# Mutating a minibinder against a *Pontibacter populi* protein

The target is a transporter associated domain-containing protein from *Pontibacter populi*.

Target sequence, which may be a single domain: DEVDEPELVRRDDGSFLVSGSIEVRELNRELRQELIGRDPDNYATLAGFISYTFGKLPATGEKFTHNGYEMEIVDMDGLRIDKVLLKQISQ

Starting minibinder: SREERRNALVDEVLALVRELYRAMRAAANPERFRNNPDIREVKSEIMKVLMAAAQPDTTEAELDELEAKRAGLKVQLEEAVARAQQ

Folding the sequences together gives this model.
Amino acid sequence: DEVDEPELVRRDDGSFLVSGSIEVRELNRELRQELIGRDPDNYATLAGFISYTFGKLPATGEKFTHNGYEMEIVDMDGLRIDKVLLKQISQ
Amino acid sequence: SREERRNALVDEVLALVRELYRAMRAAANPERFRNNPDIREVKSEIMKVLMAAAQPDTTEAELDELEAKRAGLKVQLEEAVARAQQ
Repeated sequence: DEVDEPELVRRDDGSFLVSGSIEVRELNRELRQELIGRDPDNYATLAGFISYTFGKLPATGEKFTHNGYEMEIVDMDGLRIDKVLLKQISQ
Repeated sequence: SREERRNALVDEVLALVRELYRAMRAAANPERFRNNPDIREVKSEIMKVLMAAAQPDTTEAELDELEAKRAGLKVQLEEAVARAQQ
């Protein structure tokens, strides 16, 4: 039941806890930047982007880097990516 | 400070999530582990606490409640893992 759970939560340190089901366009809008390029023929959600881009089903704890962010898979719901931790990469 | 408490709580709850997934990977049958009703329940509650704790507006009273929930969920997770591995 997702009615009361936000799809994206910004932490005090600037990192985000994000639902894998968040639509890419909404994620970009929340971050006020095009973090993930829109490609609706191949993916519509953050989870879809990760699976499409990295070519295999990820495991929890795996980390990916994209456009200056590290994306850690925090939780899986079956075969679906449920929660992702987004952190800006320090220089 | 409240920010330090909040950040520490989020890290502690993330540690519970990672503990859950370590147990799942170590299980003789990870699919059966994942589908165990006690595991599904504790995972769902851990995720709710994680998202609530991460909110930057969380008050001290809310942090007290969430910290207590996290402590209870650690025990619940350990019990659920033990049952799921039988």

Every structure and effect on binding described here comes from computation, not experiment.

## L50V

L50V probably leaves the binder gripping the target more tightly. In binder helix 3, Leu50 rests against the target's Leu17, which the shorter valine only grazes. Reduced contact does not by itself explain the gain. This variant becomes the working design, on which new mutations are made and judged.

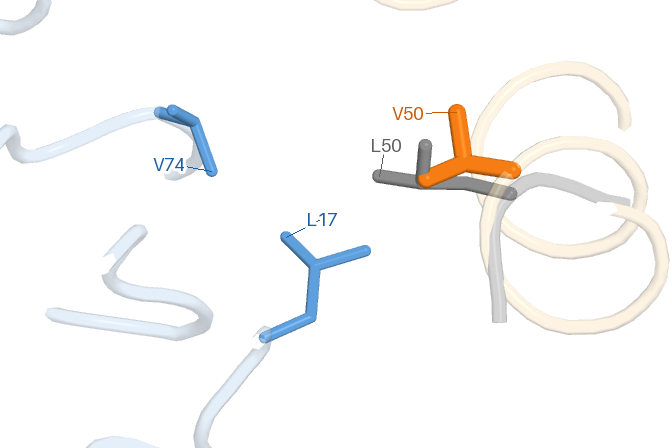
L50V near the target's Leu17 and Val74, with the old side chain gray, the new one orange and target residues blue. Each close-up shows one of several predicted models, with close polar atoms joined by dashes; some don't hold up in repeat predictions, and the text doesn't count them.

## M47L

Should the binder carry M47L, its affinity is predicted to fall. Met47, also in helix 3, lies against the target's Asp75 and Lys83, while leucine reaches only Asp75. Methionine's longer, unbranched chain may be what spans the pair, and it stays.

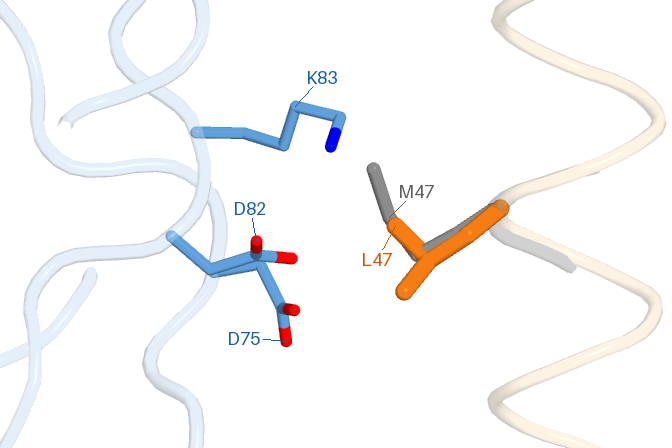
M47L beside the target's Asp75, Asp82 and Lys83.

## Y21W

Y21W leaves the binder's modelled hold looser than the working design's. Tyr21, in helix 1, leans on the target's Thr60 and hydrogen bonds to its Asp75 and the backbone of its Met76. Tryptophan keeps the Thr60 contact but loses the hydrogen bonds, suggesting that a bigger ring cannot stand in for tyrosine's hydroxyl. The mutation is dropped.

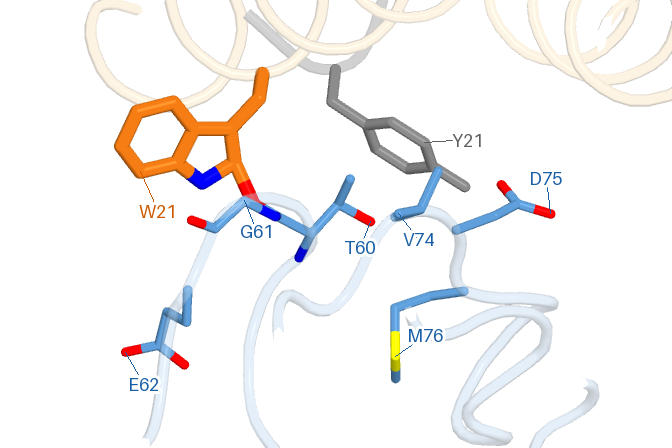
Y21W among target residues including Thr60, Asp75 and Met76.

## Y21N

Carrying Y21N, the computed complex appears far less stable than the working design. The variant cannot be placed reliably on the target, so its contacts are unknown. Asparagine is polar, but probably too short to touch the target's Thr60 while reaching Asp75 and Met76 as tyrosine does. The binder keeps Tyr21.

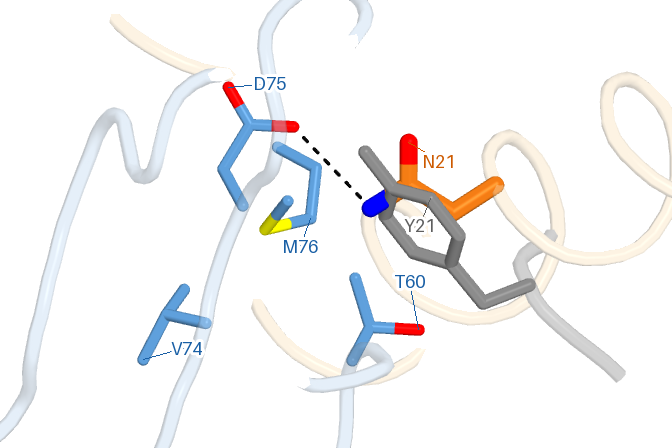
Y21N with the target's Thr60, Val74, Asp75 and Met76.

## V10Q

V10Q is expected to make the binder bind less tightly. Val10, in helix 1, sits against the target's Arg11; glutamine preserves that contact and adds a hydrogen bond to it. A new bond need not be a net gain: it may fail to repay the cost of stripping water from an amide and fixing a flexible side chain. Valine is retained.

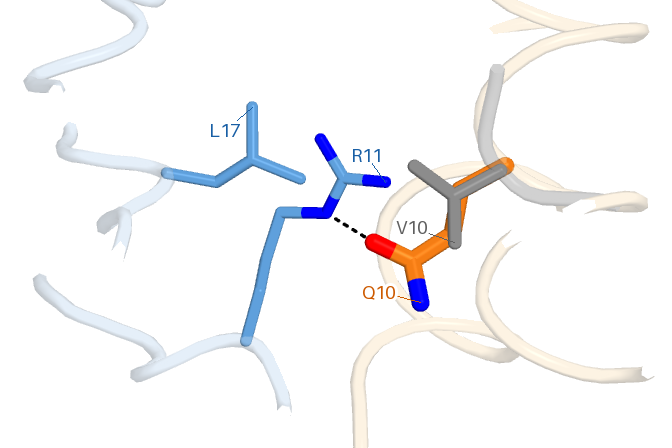
V10Q near the target's Arg11 and Leu17.

## Y21H

If the binder carries Y21H, its predicted affinity drops. Histidine still rests on the target's Thr60 and now hydrogen bonds to it, but tyrosine's bonds to Asp75 and the Met76 backbone are gone. Which partner a polar group reaches seems to matter, and Tyr21 remains in the binder.

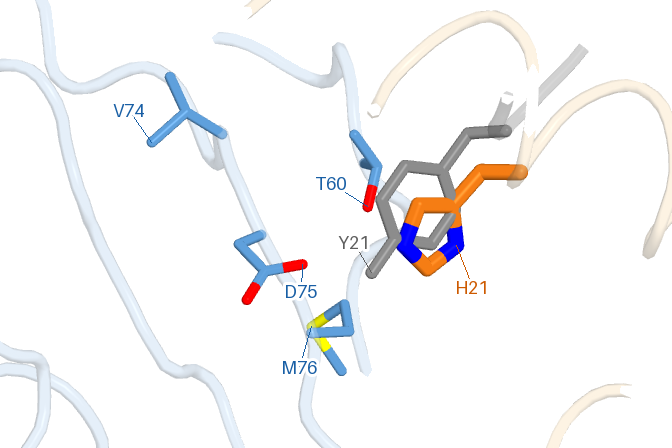
Y21H with the target's Thr60, Val74, Asp75 and Met76.

## Q55E

Q55E loosens the predicted hold relative to the working design. Gln55, in a binder loop, only brushes the target's Pro6 and Val9, and the glutamate variant has no dependable placement. That stretch of the target is rich in acidic residues, so charge repulsion is one possible cause. The mutation is set aside.

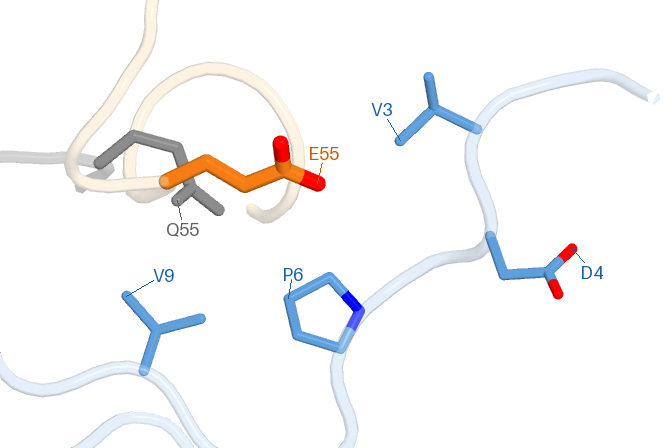
Q55E near the target's Val3, Asp4, Pro6 and Val9.

## Q55D

With Q55D, the modelled complex looks less stable than the working design. Aspartate keeps a faint contact with the target's Val9 and loses the one with Pro6. Both acidic replacements fare poorly despite their different lengths, which points tentatively to charge. Glutamine stays.

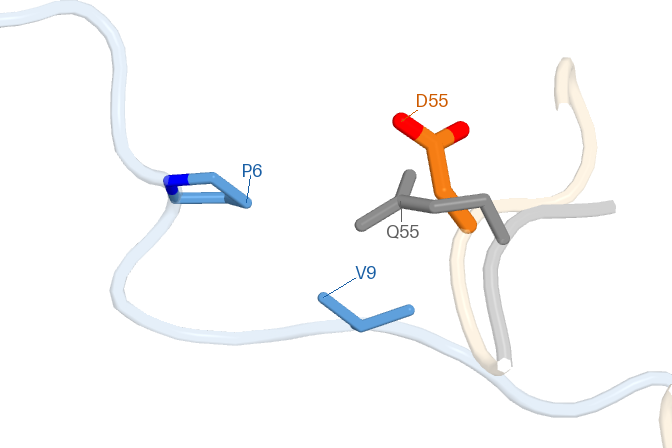
Q55D beside the target's Pro6 and Val9.

## L14G

L14G is predicted to leave the binder bound far less tightly. Leu14, in helix 1, makes a hydrophobic contact with Val74 on a target strand. No trustworthy arrangement emerges for the variant, but glycine removes the side chain and tends to destabilize helices, and either could contribute. Leucine is kept.

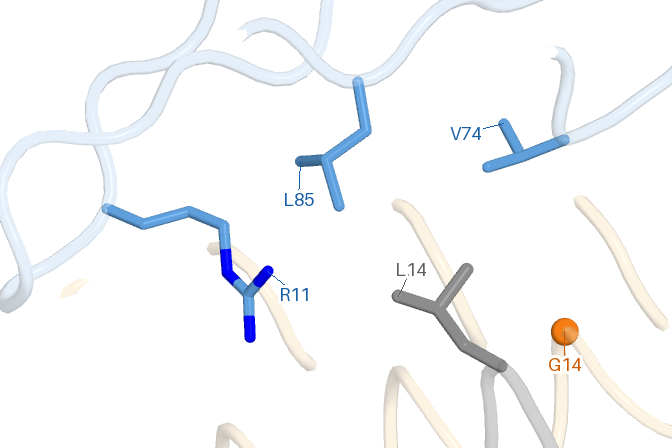
L14G with the target's Arg11, Val74 and Leu85.

## L14I

Should the binder carry L14I, its computed affinity will fall sharply. Again the bound position is uncertain, so the fate of the contact with the target's Val74 is unknown. Isoleucine matches leucine in size but branches closer to the backbone, suggesting that this site needs a particular shape as well as hydrophobic bulk. The working design is unchanged.

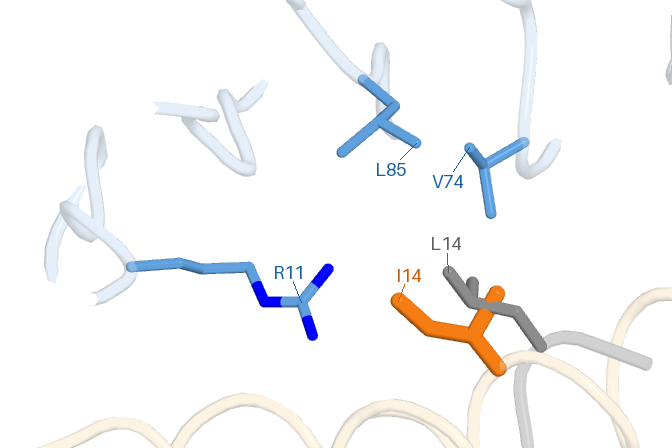
L14I with the target's Arg11, Val74 and Leu85.

## R6H

R6H leaves the binder's expected grip looser than the working design's. Arg6, in helix 1, forms a salt bridge with Asp12 in a target loop, whereas histidine makes no lasting contact with the target. Shorter and mostly uncharged at neutral pH, it presumably cannot sustain the pairing. Arginine remains.

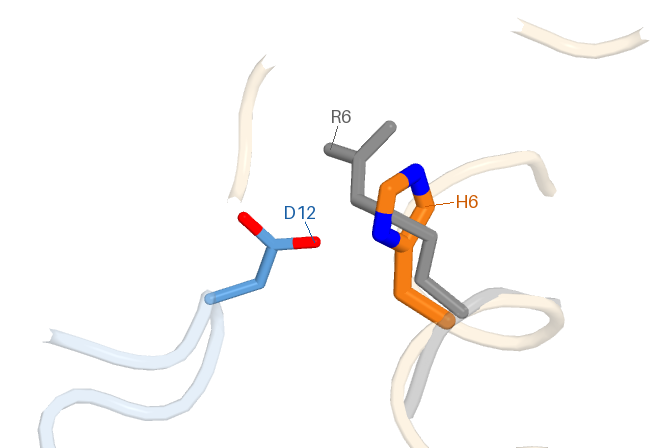
R6H near the target's Asp12.

## R18H

Carrying R18H, the predicted complex appears less stable than the working design. Arg18, further along helix 1, forms a salt bridge with the target's Glu72. How the histidine variant sits is unclear, though losing that charge pair is a plausible cause. The mutation is not carried forward.

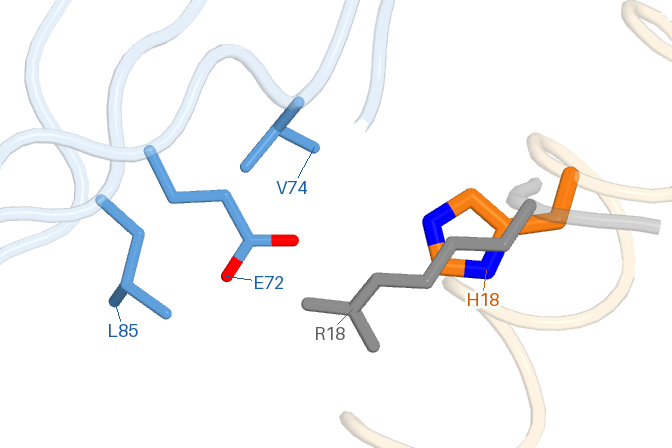
R18H beside the target's Glu72, Val74 and Leu85.

## D11L

D11L probably leaves the binder binding much less tightly. The binder's Asp11, in helix 1, makes a salt bridge with the target's Arg11. The variant yields no reliable bound structure, but leucine has no charge to offer arginine, which may account for the loss. Aspartate is retained.

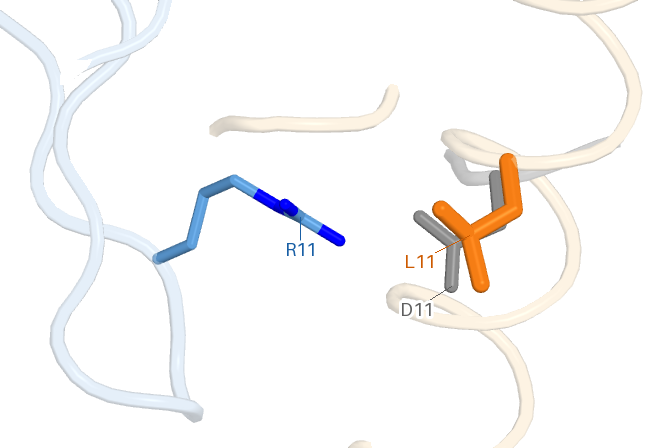
D11L near the target's Arg11.

## K43Y

If the binder carries K43Y, its affinity is expected to drop steeply. Lys43, in helix 3, forms a salt bridge with the target's Asp75 and a hydrogen bond to its Met76 backbone. Tyrosine's contacts cannot be assigned with confidence, but a bulky, neutral ring seems a poor substitute for a flexible chain with a positive tip. Lysine stays.

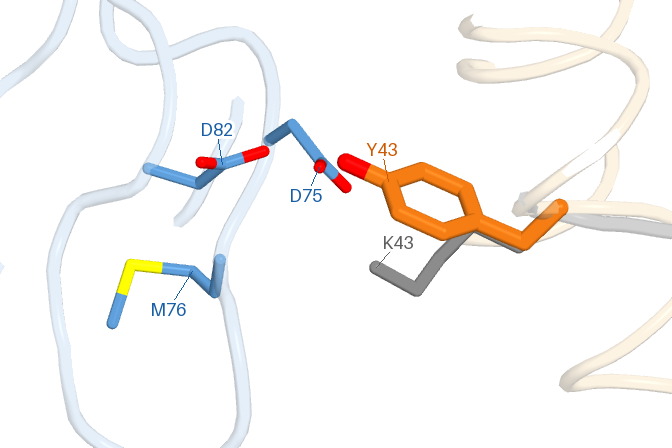
K43Y laid onto the earlier design's pose, with the target's Asp75, Met76 and Asp82.

## V17I

V17I tightens the modelled hold compared with the working design. Val17, in helix 1, just reaches the target's Val74; isoleucine, one carbon larger, lightly touches both Val74 and Asp75. It may fill a little spare room while keeping valine's branching. The working design now carries L50V and V17I.

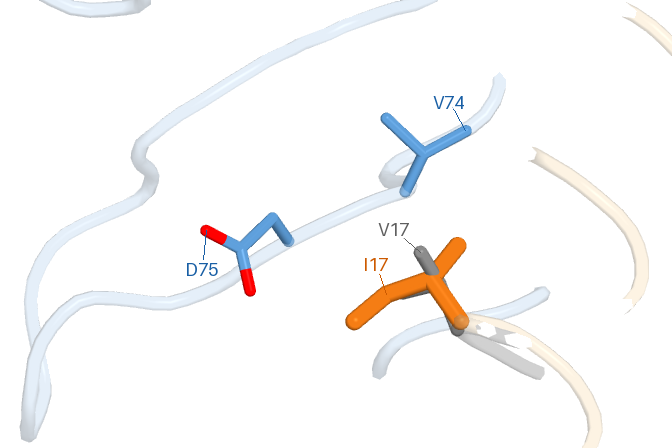
V17I beside the target's Val74 and Asp75.

## E3P

With E3P, the computed complex appears more stable than the working design. The binder's Glu3 lies against the target's Asp12, bringing negative charges together. Proline keeps the contact without the charge, which likely relieves repulsion. Although proline disrupts the middle of a helix, it is often tolerated in the first turn, as here in helix 1. The mutation is kept.

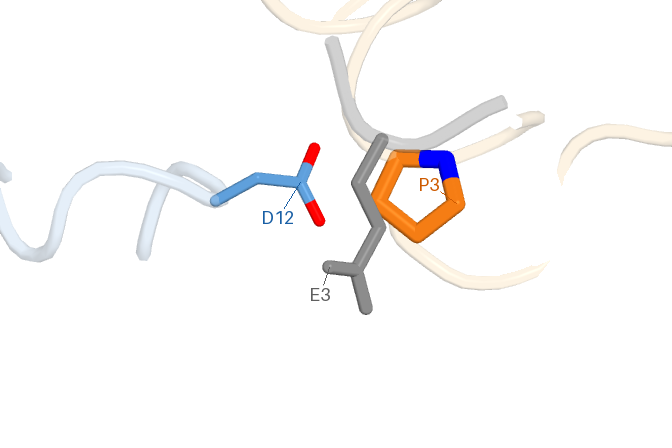
E3P near the target's Asp12.

## L50V, V17I and E3P together

The best design overall carries these three mutations. It is predicted to bind far better than the starting minibinder, and its interface is modelled with confidence.

Final sequence: SRPERRNALVDEVLALIRELYRAMRAAANPERFRNNPDIREVKSEIMKVVMAAAQPDTTEAELDELEAKRAGLKVQLEEAVARAQQ

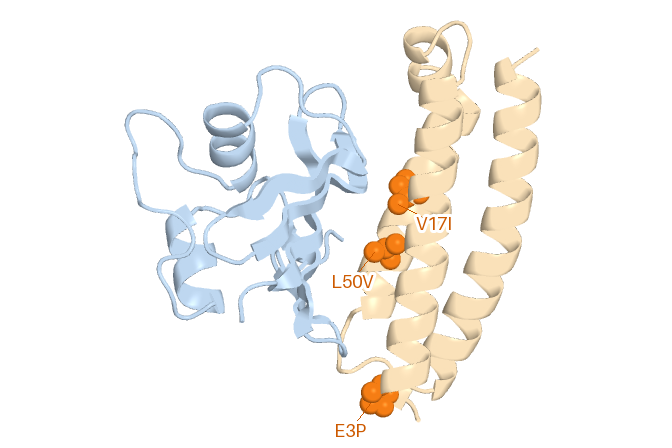
The final complex, with the target pale blue, the binder pale orange and the side chains changed by E3P, V17I and L50V as orange spheres.

## What this target wants from a binder

The predictions favor helices 1 and 3 meeting the target with complementary charges. The binder's Arg6, Arg18 and Lys43 pair with the target's Asp12, Glu72 and Asp75, respectively, and the binder's Asp11 pairs with the target's Arg11. Every replacement tried at these positions weakens predicted binding, D11L and K43Y severely.

They also favor specific shapes: leucine at binder position 14 against the target's Val74, methionine at 47 across its Asp75 and Lys83, and tyrosine at 21, whose hydrogen bonds to Asp75 and Met76 neither tryptophan nor histidine reproduces. Branched hydrophobic side chains suit binder positions 10 and 50 (valine) and 17 (isoleucine). The binder's Asn7, Arg25 and Met51 also contact the target, but their importance is untested.

Finally, the predictions favor keeping negative charge away from binder positions 3 and 55, near acidic parts of the target; proline and glutamine, respectively, do better there. They also caution against assuming that a similar side chain or an added hydrogen bond is harmless, since L14I, M47L and V10Q all reduce modelled binding.